# Side-chain substitutions in a nanobody against a thioredoxin-like protein

The target is a thioredoxin-like fold domain-containing protein from Bacillales.

Target sequence: MNKNDLIEIFPSVVTNQTDCCDSDNNSEEGCCEESNQFFEESLELKEQLKEHFDKLVNVHLYNYELSMDRVLAQKKLSQLIQERGFGNISEDSVLRYVTPAVVVNGTLVSFATKPQMESVLKVLNK

Starting nanobody binder, numbered sequentially along the chain: QVQLVESGGGLVQAGGSLRLACIASGRTSDIHAMAWFRQAPGKEREFVAAILWRRGYAYYGESVKGRFTISRDNAKNTVYLQMNRLKPEDTAVYFCAATDRSSLRLTSPGEYNFWGQGTQVTVSS

The two are predicted to dock like this:
């Protein structure tokens, strides 16, 4: 019986400073650079996982334009982060403060920091 | 690999204010969170406040919420604790702590792997 590991990647969401980024899509202001950098870090992890494991793991990169993905991300991360002492982060704020995040087989591996392959491998005993 | 040095402690009258600083040096690019803990004589170490380094989320212990503010200056690798409306029960040695763990329990001292030497804060009546 084959068991495939599930790696869930929660990319960065735009912060309150995104007012400078939401006026149009062509903004060159510095606040937009930070949000893009955080999102790109999640894409890098997905690519590294595909290169390292190919088809041996299931990788889900959340897409917040899909309402189901956004709701699931809010609920899953809110529950996991409360166990870490962040009891005052509401579901409405959790994506702002906790992303980017990585969950491996239901275990929160990293949050609010650069997602790294090393952190995933440690949980997978690799 | 990360060294923490606290400063700013001292004697202050009740109702007063004091600002602690903690400067991190060494391999500071990997810091995920920094925190303040305190310990009064004969008591267990108590969580005071923490801040997530990259996202800036701050969390406070109930006994200090509304009176203390934690903040950070990433360019100087420094975290601050602004303590207002100080009470005699705030008297303690205050320790700066940091962690490079990518996932941690924020209020648990065992989750922090770097510690400063502590700075004494004494609040007199």
């Amino acid at each position: 019986m084959n068991k495939n590991d599930l790696i869930e990647i929660f990319p960065s969401v735009v912060t309150n400073q995104t007012d400078c980024c939401d006026s149009d899509n062509n903004s060159e202001e510095g606040c937009c650079e930070e949000s893009n950098q955080f999102f790109e870090e999640s894409l890098e992890l997905k690519e590294q996982l595909k290169e390292h494991f190919d088809k041996l793991v299931n990788v889900h990169l959340y897409n917040y334009e899909l309402s189901m993905d956004r709701v699931l991300a809010q609920k899953k991360l809110s529950q996991l982060i409360q166990e870490r002492g962040f009891g005052n982060i509401s579901e409405d704020s959790v994506l702002r403060y906790v992303t980017p995040a990585v969950v491996v087989n239901g275990t929160l591996v990293s949050f609010a920091t650069k997602p790294q392959m090393e952190s995933v491998l440690k949980v997978l005993n690799k | 690999q990360v060294q923490l040095v606290e400063s700013g402690g001292g004697l202050v009258q009740a109702g007063g204010s004091l600002r602690l600083a903690c400067i991190a040096s060494g391999r500071t690019s990997d810091i995920h969170a920094m925190a303040w803990f305190r310990q009064a004589p004969g008591k267990e170490r108590e969580f005071v406040a923490a801040i997530l380094w990259r996202r800036g989320y701050a969390y406070y212990g109930e006994s200090v919420k509304g009176r203390f503010t934690i903040s950070r200056d990433n360019a100087k690798n420094t975290v601050y604790l602004q303590m207002n409306r100080l009470k005699p029960e705030d008297t303690a040695v205050y320790f700066c702590a940091a962690t490079d763990r990518s996932s941690l329990r924020l209020t648990s001292p065992g989750e922090y792997n770097f510690w400063g030497q502590g700075t004494q804060v004494t609040v007199s009546s």

All structures and effects described here come from computational predictions of the binding interface, not from measurements.

## 1. Y57H and S102V

With Y57H and S102V, the binder is expected to bind far less tightly than the starting design, our initial reference. Binder Tyr57, in CDR2, packs against target Phe86, Ile89 and Tyr97. Binder Ser102, in CDR3, lies against target Ser110 and hydrogen-bonds to the backbone of Val109 and Phe111. Histidine offers less hydrophobic surface, and valine replaces a hydroxyl with branched bulk. The variant has no reliable pose, and either substitution could be responsible.

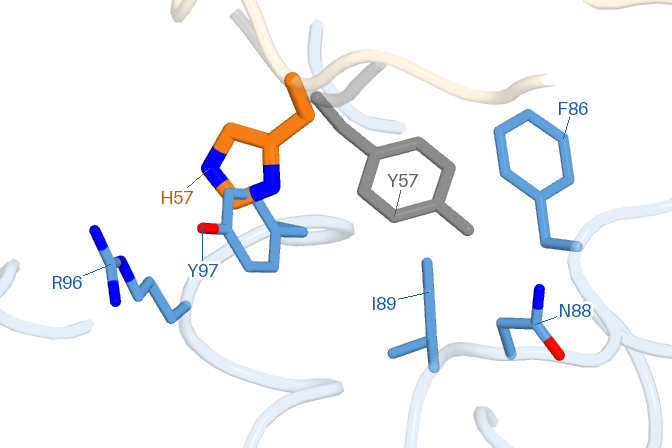
Y57H, overlaid on the earlier pose, with the old side chain gray, the new one orange and target residues, including Phe86, Ile89 and Tyr97, blue. Dashes in these pictures mark polar contacts in a single prediction; the text goes by what most predictions agree on, which may be fewer bonds.

## 2. L52A and L106P

With L52A and L106P, the modelled binder holds the target much less firmly. Both leucines rest on target Phe86. Leu52 in CDR2 also reaches Phe111, while Leu106 in CDR3 forms a main-chain hydrogen bond with target Arg84. Alanine shortens the hydrophobic contact, and proline has no amide hydrogen to donate. Either might explain why the variant cannot be placed with confidence.

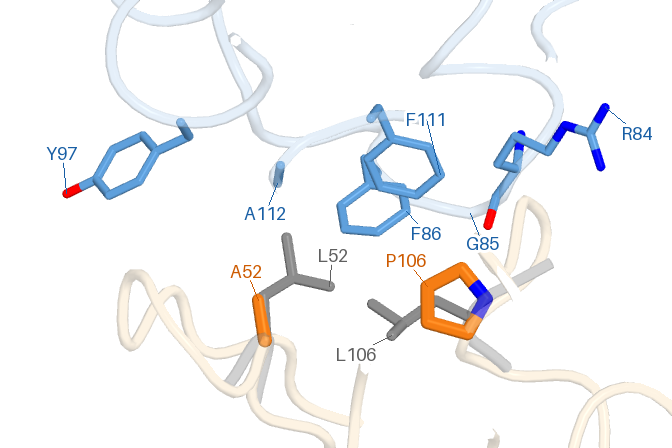
L52A and L106P, overlaid on the earlier pose, near target Arg84, Phe86 and Phe111.

## 3. H32P

According to the structural model, H32P sharply decreases binding. Binder His32, in CDR1, sits against target Phe111 and Thr113, and with proline no dependable pose emerges. Proline removes the imidazole ring and restricts the backbone, so the cause could be lost packing or a reshaped loop.

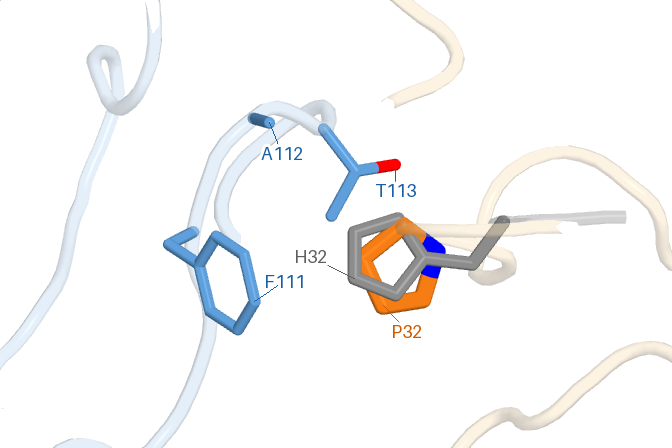
H32P beside target Phe111, Ala112 and Thr113.

## 4. S102N

The S102N variant should bind less tightly than the reference, and its position on the target is uncertain. Asparagine can still form hydrogen bonds, but it is larger than serine. Because binder Ser102 lies close enough to the target strand to pair backbones with Phe111, there is probably little room for an amide side chain.

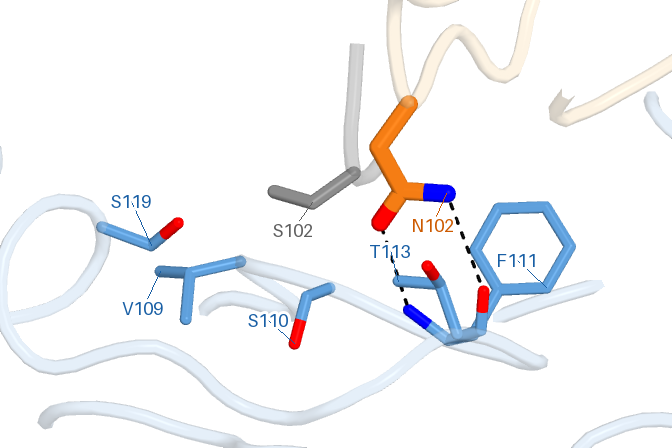
S102N beside target Val109, Ser110 and Phe111.

## 5. L52E and L106I

With L52E and L106I, the binder is expected to bind much more weakly, and no convincing pose is found. Glutamate brings a charge to where binder Leu52 meets target Phe86 and Phe111, and burying a carboxylate is usually costly. Isoleucine keeps position 106 hydrophobic but moves the branch nearer the backbone. The charge is the likelier problem, though this pair cannot establish that.

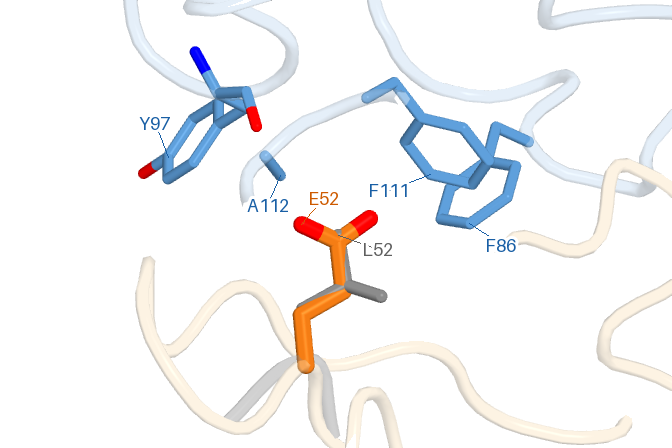
L52E, overlaid on the earlier pose, near target Phe86 and Phe111.

## 6. L106W

With L106W, the binder's predicted hold on the target is far weaker. Binder Leu106 combines packing on target Phe86 with a backbone bond to Arg84, whereas the tryptophan variant has no trustworthy pose. The large, rigid indole may not fit while the backbones stay close enough to bond.

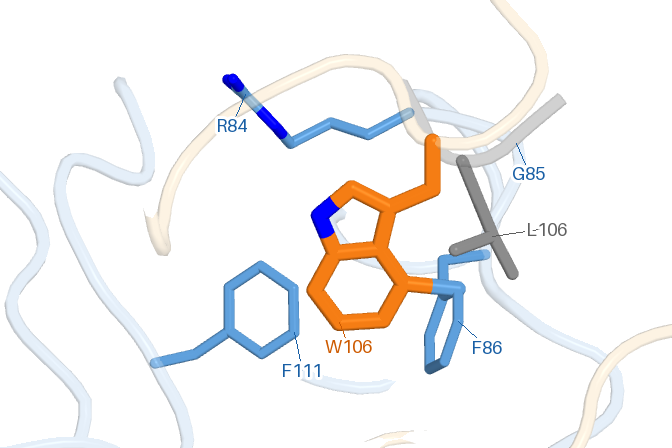
L106W beside target Arg84, Gly85 and Phe86.

## 7. L104F

According to the structural model, L104F greatly increases binding. Binder Leu104, in CDR3, only grazes target Arg84, Phe86 and Phe111, but phenylalanine settles against Phe111. Its broad ring plausibly fills space that leucine leaves underused. Binder Leu52 loses its own contact with Phe111, a loss the design appears to tolerate. This variant becomes the reference.

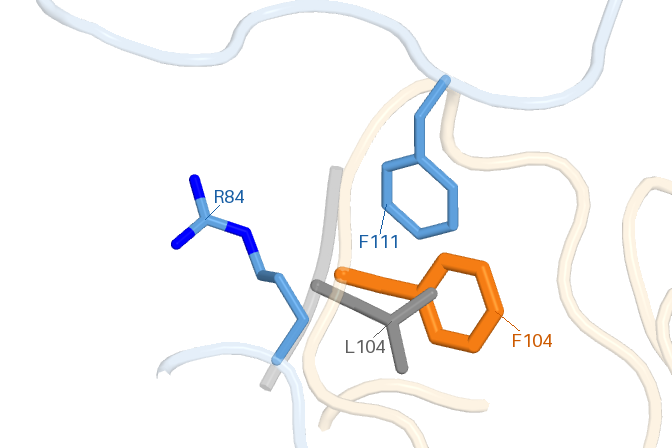
L104F beside target Arg84 and Phe111.

## 8. H32F

The H32F variant should bind less tightly than the new reference. There, binder His32 hydrogen-bonds to the backbone of target Phe111 as well as packing on Phe111 and Thr113. Phenylalanine keeps the packing and adds Ala112, but its ring cannot make that bond.

The changes spread to CDR3. Binder Phe104 gains contact with target Arg84 and Leu108, while binder Ser102 loses its hydrogen bonds to Val109, Phe111 and Ser119. The extra packing apparently does not repay the lost polar contacts.

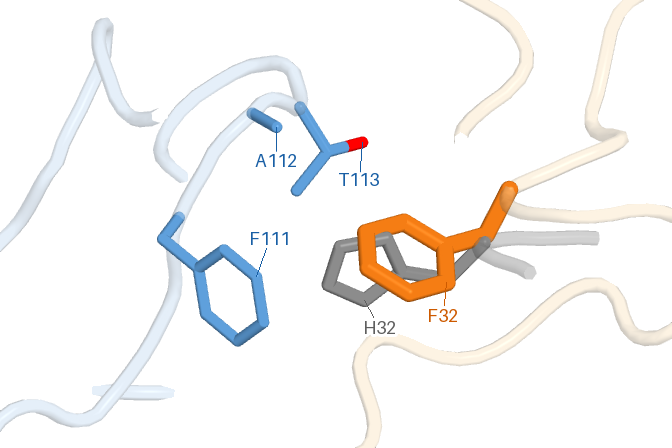
H32F beside target Phe111, Ala112 and Thr113.

## 9. L52N and Y57D

With L52N and Y57D, the binder is expected to bind far less tightly. In the reference, binder Leu52 touches target Phe86, and Tyr57 covers Phe86, Ile89 and Tyr97. A polar amide and a short, charged side chain are both poor chemical matches for this greasy patch. The model finds no secure pose, and the two effects cannot be separated.

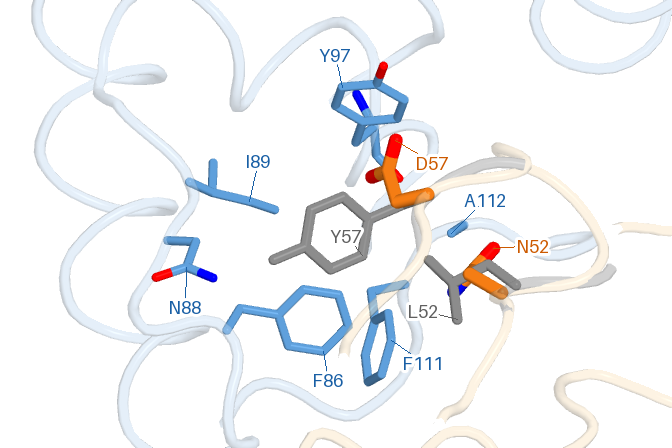
L52N and Y57D, overlaid on the earlier pose, near target Phe86, Ile89 and Tyr97.

## 10. S102H

With S102H, the modelled binder grips the target much less firmly and has no well-defined pose. The reference's Ser102 hydrogen-bonds to target Ser119 and to the backbone of Val109 and Phe111. Histidine, like asparagine, is polar but larger, which again suggests that this site needs a compact side chain.

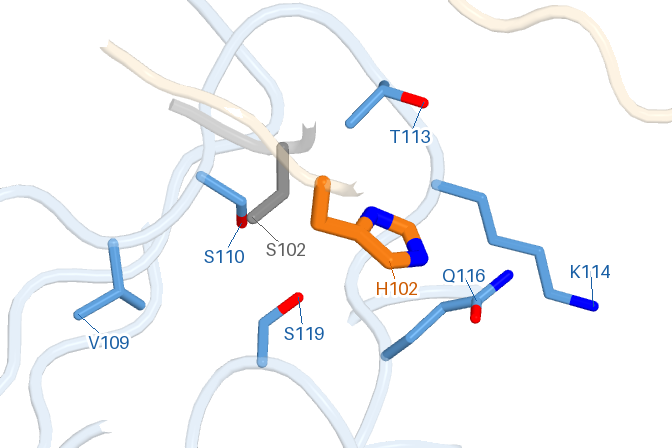
S102H beside target Val109, Ser110 and Ser119.

## 11. S103R

According to the structural model, S103R strongly decreases binding. Binder Ser103, in CDR3, hydrogen-bonds to target Arg84 and the Leu108 backbone while nestling against Val109 and Phe111. Arginine brings a long side chain and a positive charge next to Arg84. Crowding, repulsion or both could explain why no reliable pose remains.

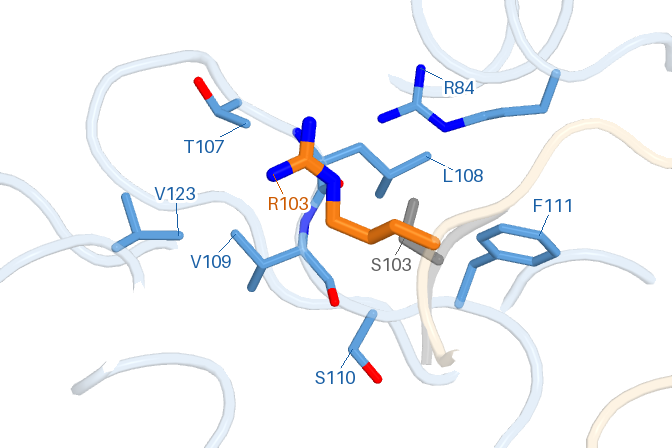
S103R, overlaid on the earlier pose, near target Arg84, Leu108, Val109 and Phe111.

## 12. L52R and Y59M

The variant with L52R and Y59M should bind far less tightly than the reference. Arginine puts a long, charged side chain where binder Leu52 meets target Phe86. Methionine replaces binder Tyr59, a CDR2 residue that here only brushes target Gly85, Gly87 and Asn88. The variant's pose is unresolved. Every replacement of Leu52 so far has fared badly, but always alongside another substitution, so its importance remains an inference.

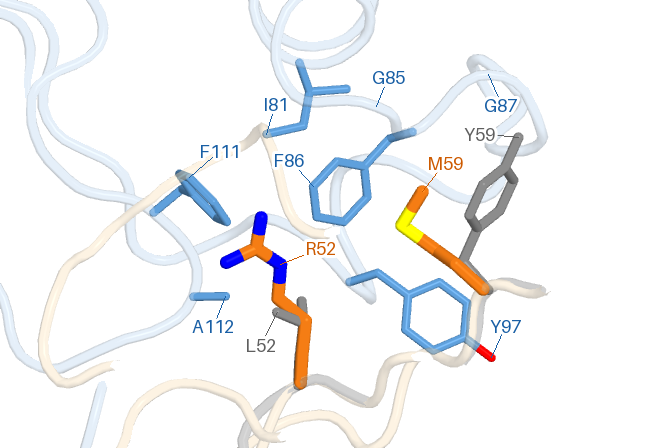
L52R and Y59M, overlaid on the earlier pose, near target Gly85, Phe86 and Gly87.

## 13. S102L and R105M

With S102L and R105M, the binder is expected to bind much less tightly, and it cannot be positioned with confidence. Leucine adds bulk and removes the hydroxyl at binder position 102. Methionine might mimic the packing of binder Arg105 on target Arg84, but lacks the polar tip to reach the Glu83 backbone. The result fits a preference for serine at 102 without isolating it.

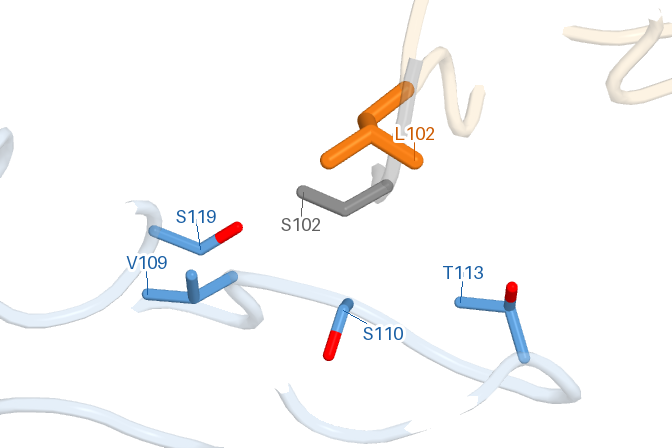
S102L beside target Val109, Ser110 and Ser119.

## 14. L106I and E111D

With L106I and E111D, the modelled binder holds the target more firmly. Binder Ile106 keeps leucine's backbone bond to target Arg84 and its packing on Gly85 and Phe86. Binder position 111, in CDR3, makes no consistent target contact as either glutamate or aspartate.

The visible changes lie elsewhere: binder Tyr59 gains hydrogen bonds to the backbone of target Gly85 and Gly87, while binder Arg105 loses its bond to Glu83. A subtle repositioning may explain the gain, but neither substitution can be credited alone. Isoleucine's acceptance here also points to L52E as the problem in variant 5, although the backgrounds differ. Both substitutions join L104F in the new reference.

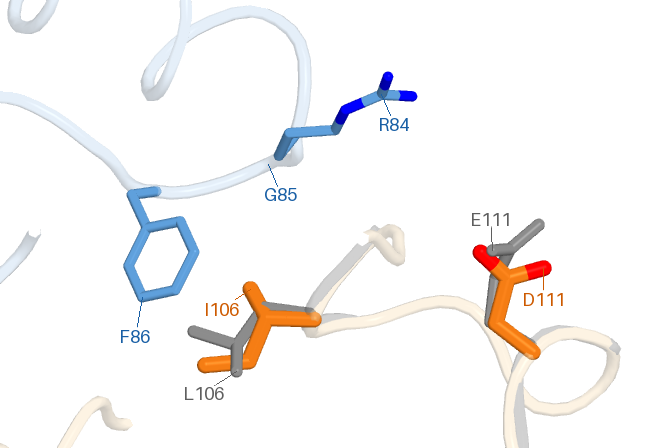
L106I and E111D, shown with target Arg84, Gly85 and Phe86.

## 15. S103G

According to the structural model, S103G greatly decreases binding. Glycine loses serine's hydrogen bonds to target Arg84 and Leu108 and merely skims Arg84, Val109 and Phe111. In CDR2, binder Arg54 also loses its packing on target Phe38, and binder Arg55 loses a hydrogen bond to Thr99. Since both arginine and glycine do poorly here, the site seems to need serine's combination of small size and a hydroxyl.

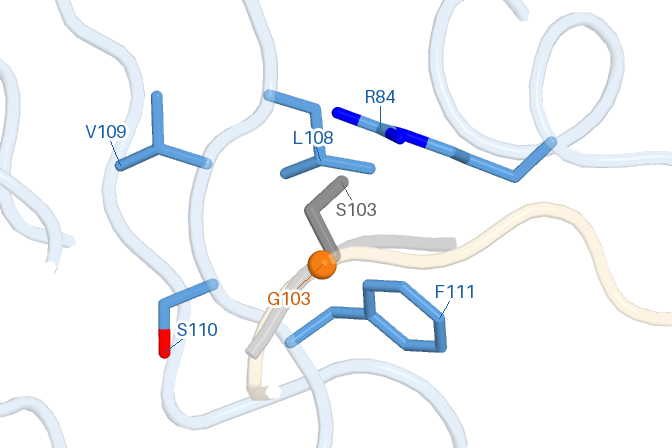
S103G beside target Arg84, Leu108, Val109 and Phe111.

## 16. F104L

The F104L variant should bind less tightly than the reference. The restored leucine still packs on target Phe111, and binder Arg105 regains its bond to the Glu83 backbone, so the contacts alone do not explain the decline. Phenylalanine is nevertheless favored in both backgrounds, perhaps because its ring meets Phe111 over a broader surface.

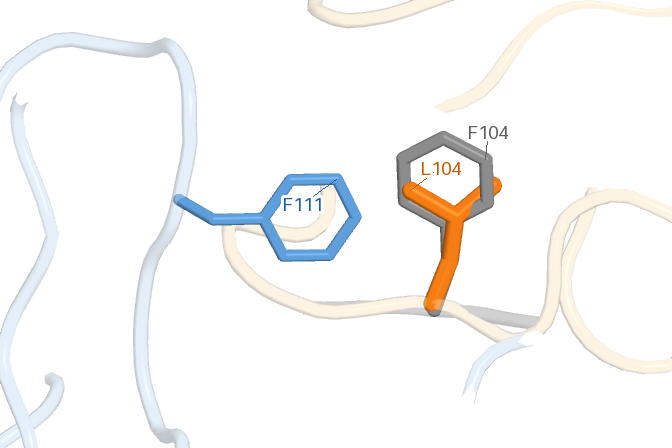
F104L beside target Phe111.

## The final design

The best design is variant 14, carrying L104F, L106I and E111D. Its interface is modelled with confidence, and it is predicted to bind far more tightly than the starting nanobody.

Final sequence: QVQLVESGGGLVQAGGSLRLACIASGRTSDIHAMAWFRQAPGKEREFVAAILWRRGYAYYGESVKGRFTISRDNAKNTVYLQMNRLKPEDTAVYFCAATDRSSFRITSPGDYNFWGQGTQVTVSS

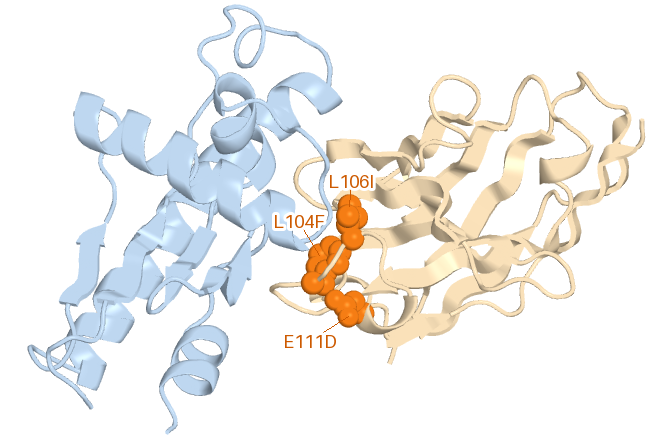
The final complex, with the target pale blue, the binder pale orange and side chains that differ from the start as orange spheres.

## What this target wants from a binder

Along the target's Leu108 to Phe111 strand, the predictions favor small hydroxyl side chains at binder positions 102 and 103. Around target Phe111, they favor an aromatic ring at binder position 104 and histidine at 32, which can both pack and hydrogen-bond.

On the patch formed by target Phe86, Ile89 and Tyr97, they favor keeping binder Leu52 and Tyr57, though neither was changed alone. Position 106 appears to suit a medium-sized aliphatic residue with its backbone bonded to target Arg84. Nearby, binder Tyr59 bonds to the target's Gly85 and Gly87 backbone, and binder Arg105 rests on Arg84.

Binder Arg54 and Arg55 were never varied, but both pack on target Phe38. Arg54 also forms a salt bridge with Glu41, and Arg55 hydrogen-bonds to Arg96 and Thr99.

The predictions argue against enlarging either serine, removing the hydroxyl at 103, and placing proline or phenylalanine at 32 or tryptophan at 106. Less directly, they discourage charged or small polar side chains against target Phe86. Overall, they favor fuller packing on Phe111 that leaves the hydrogen bonds along the target strand intact.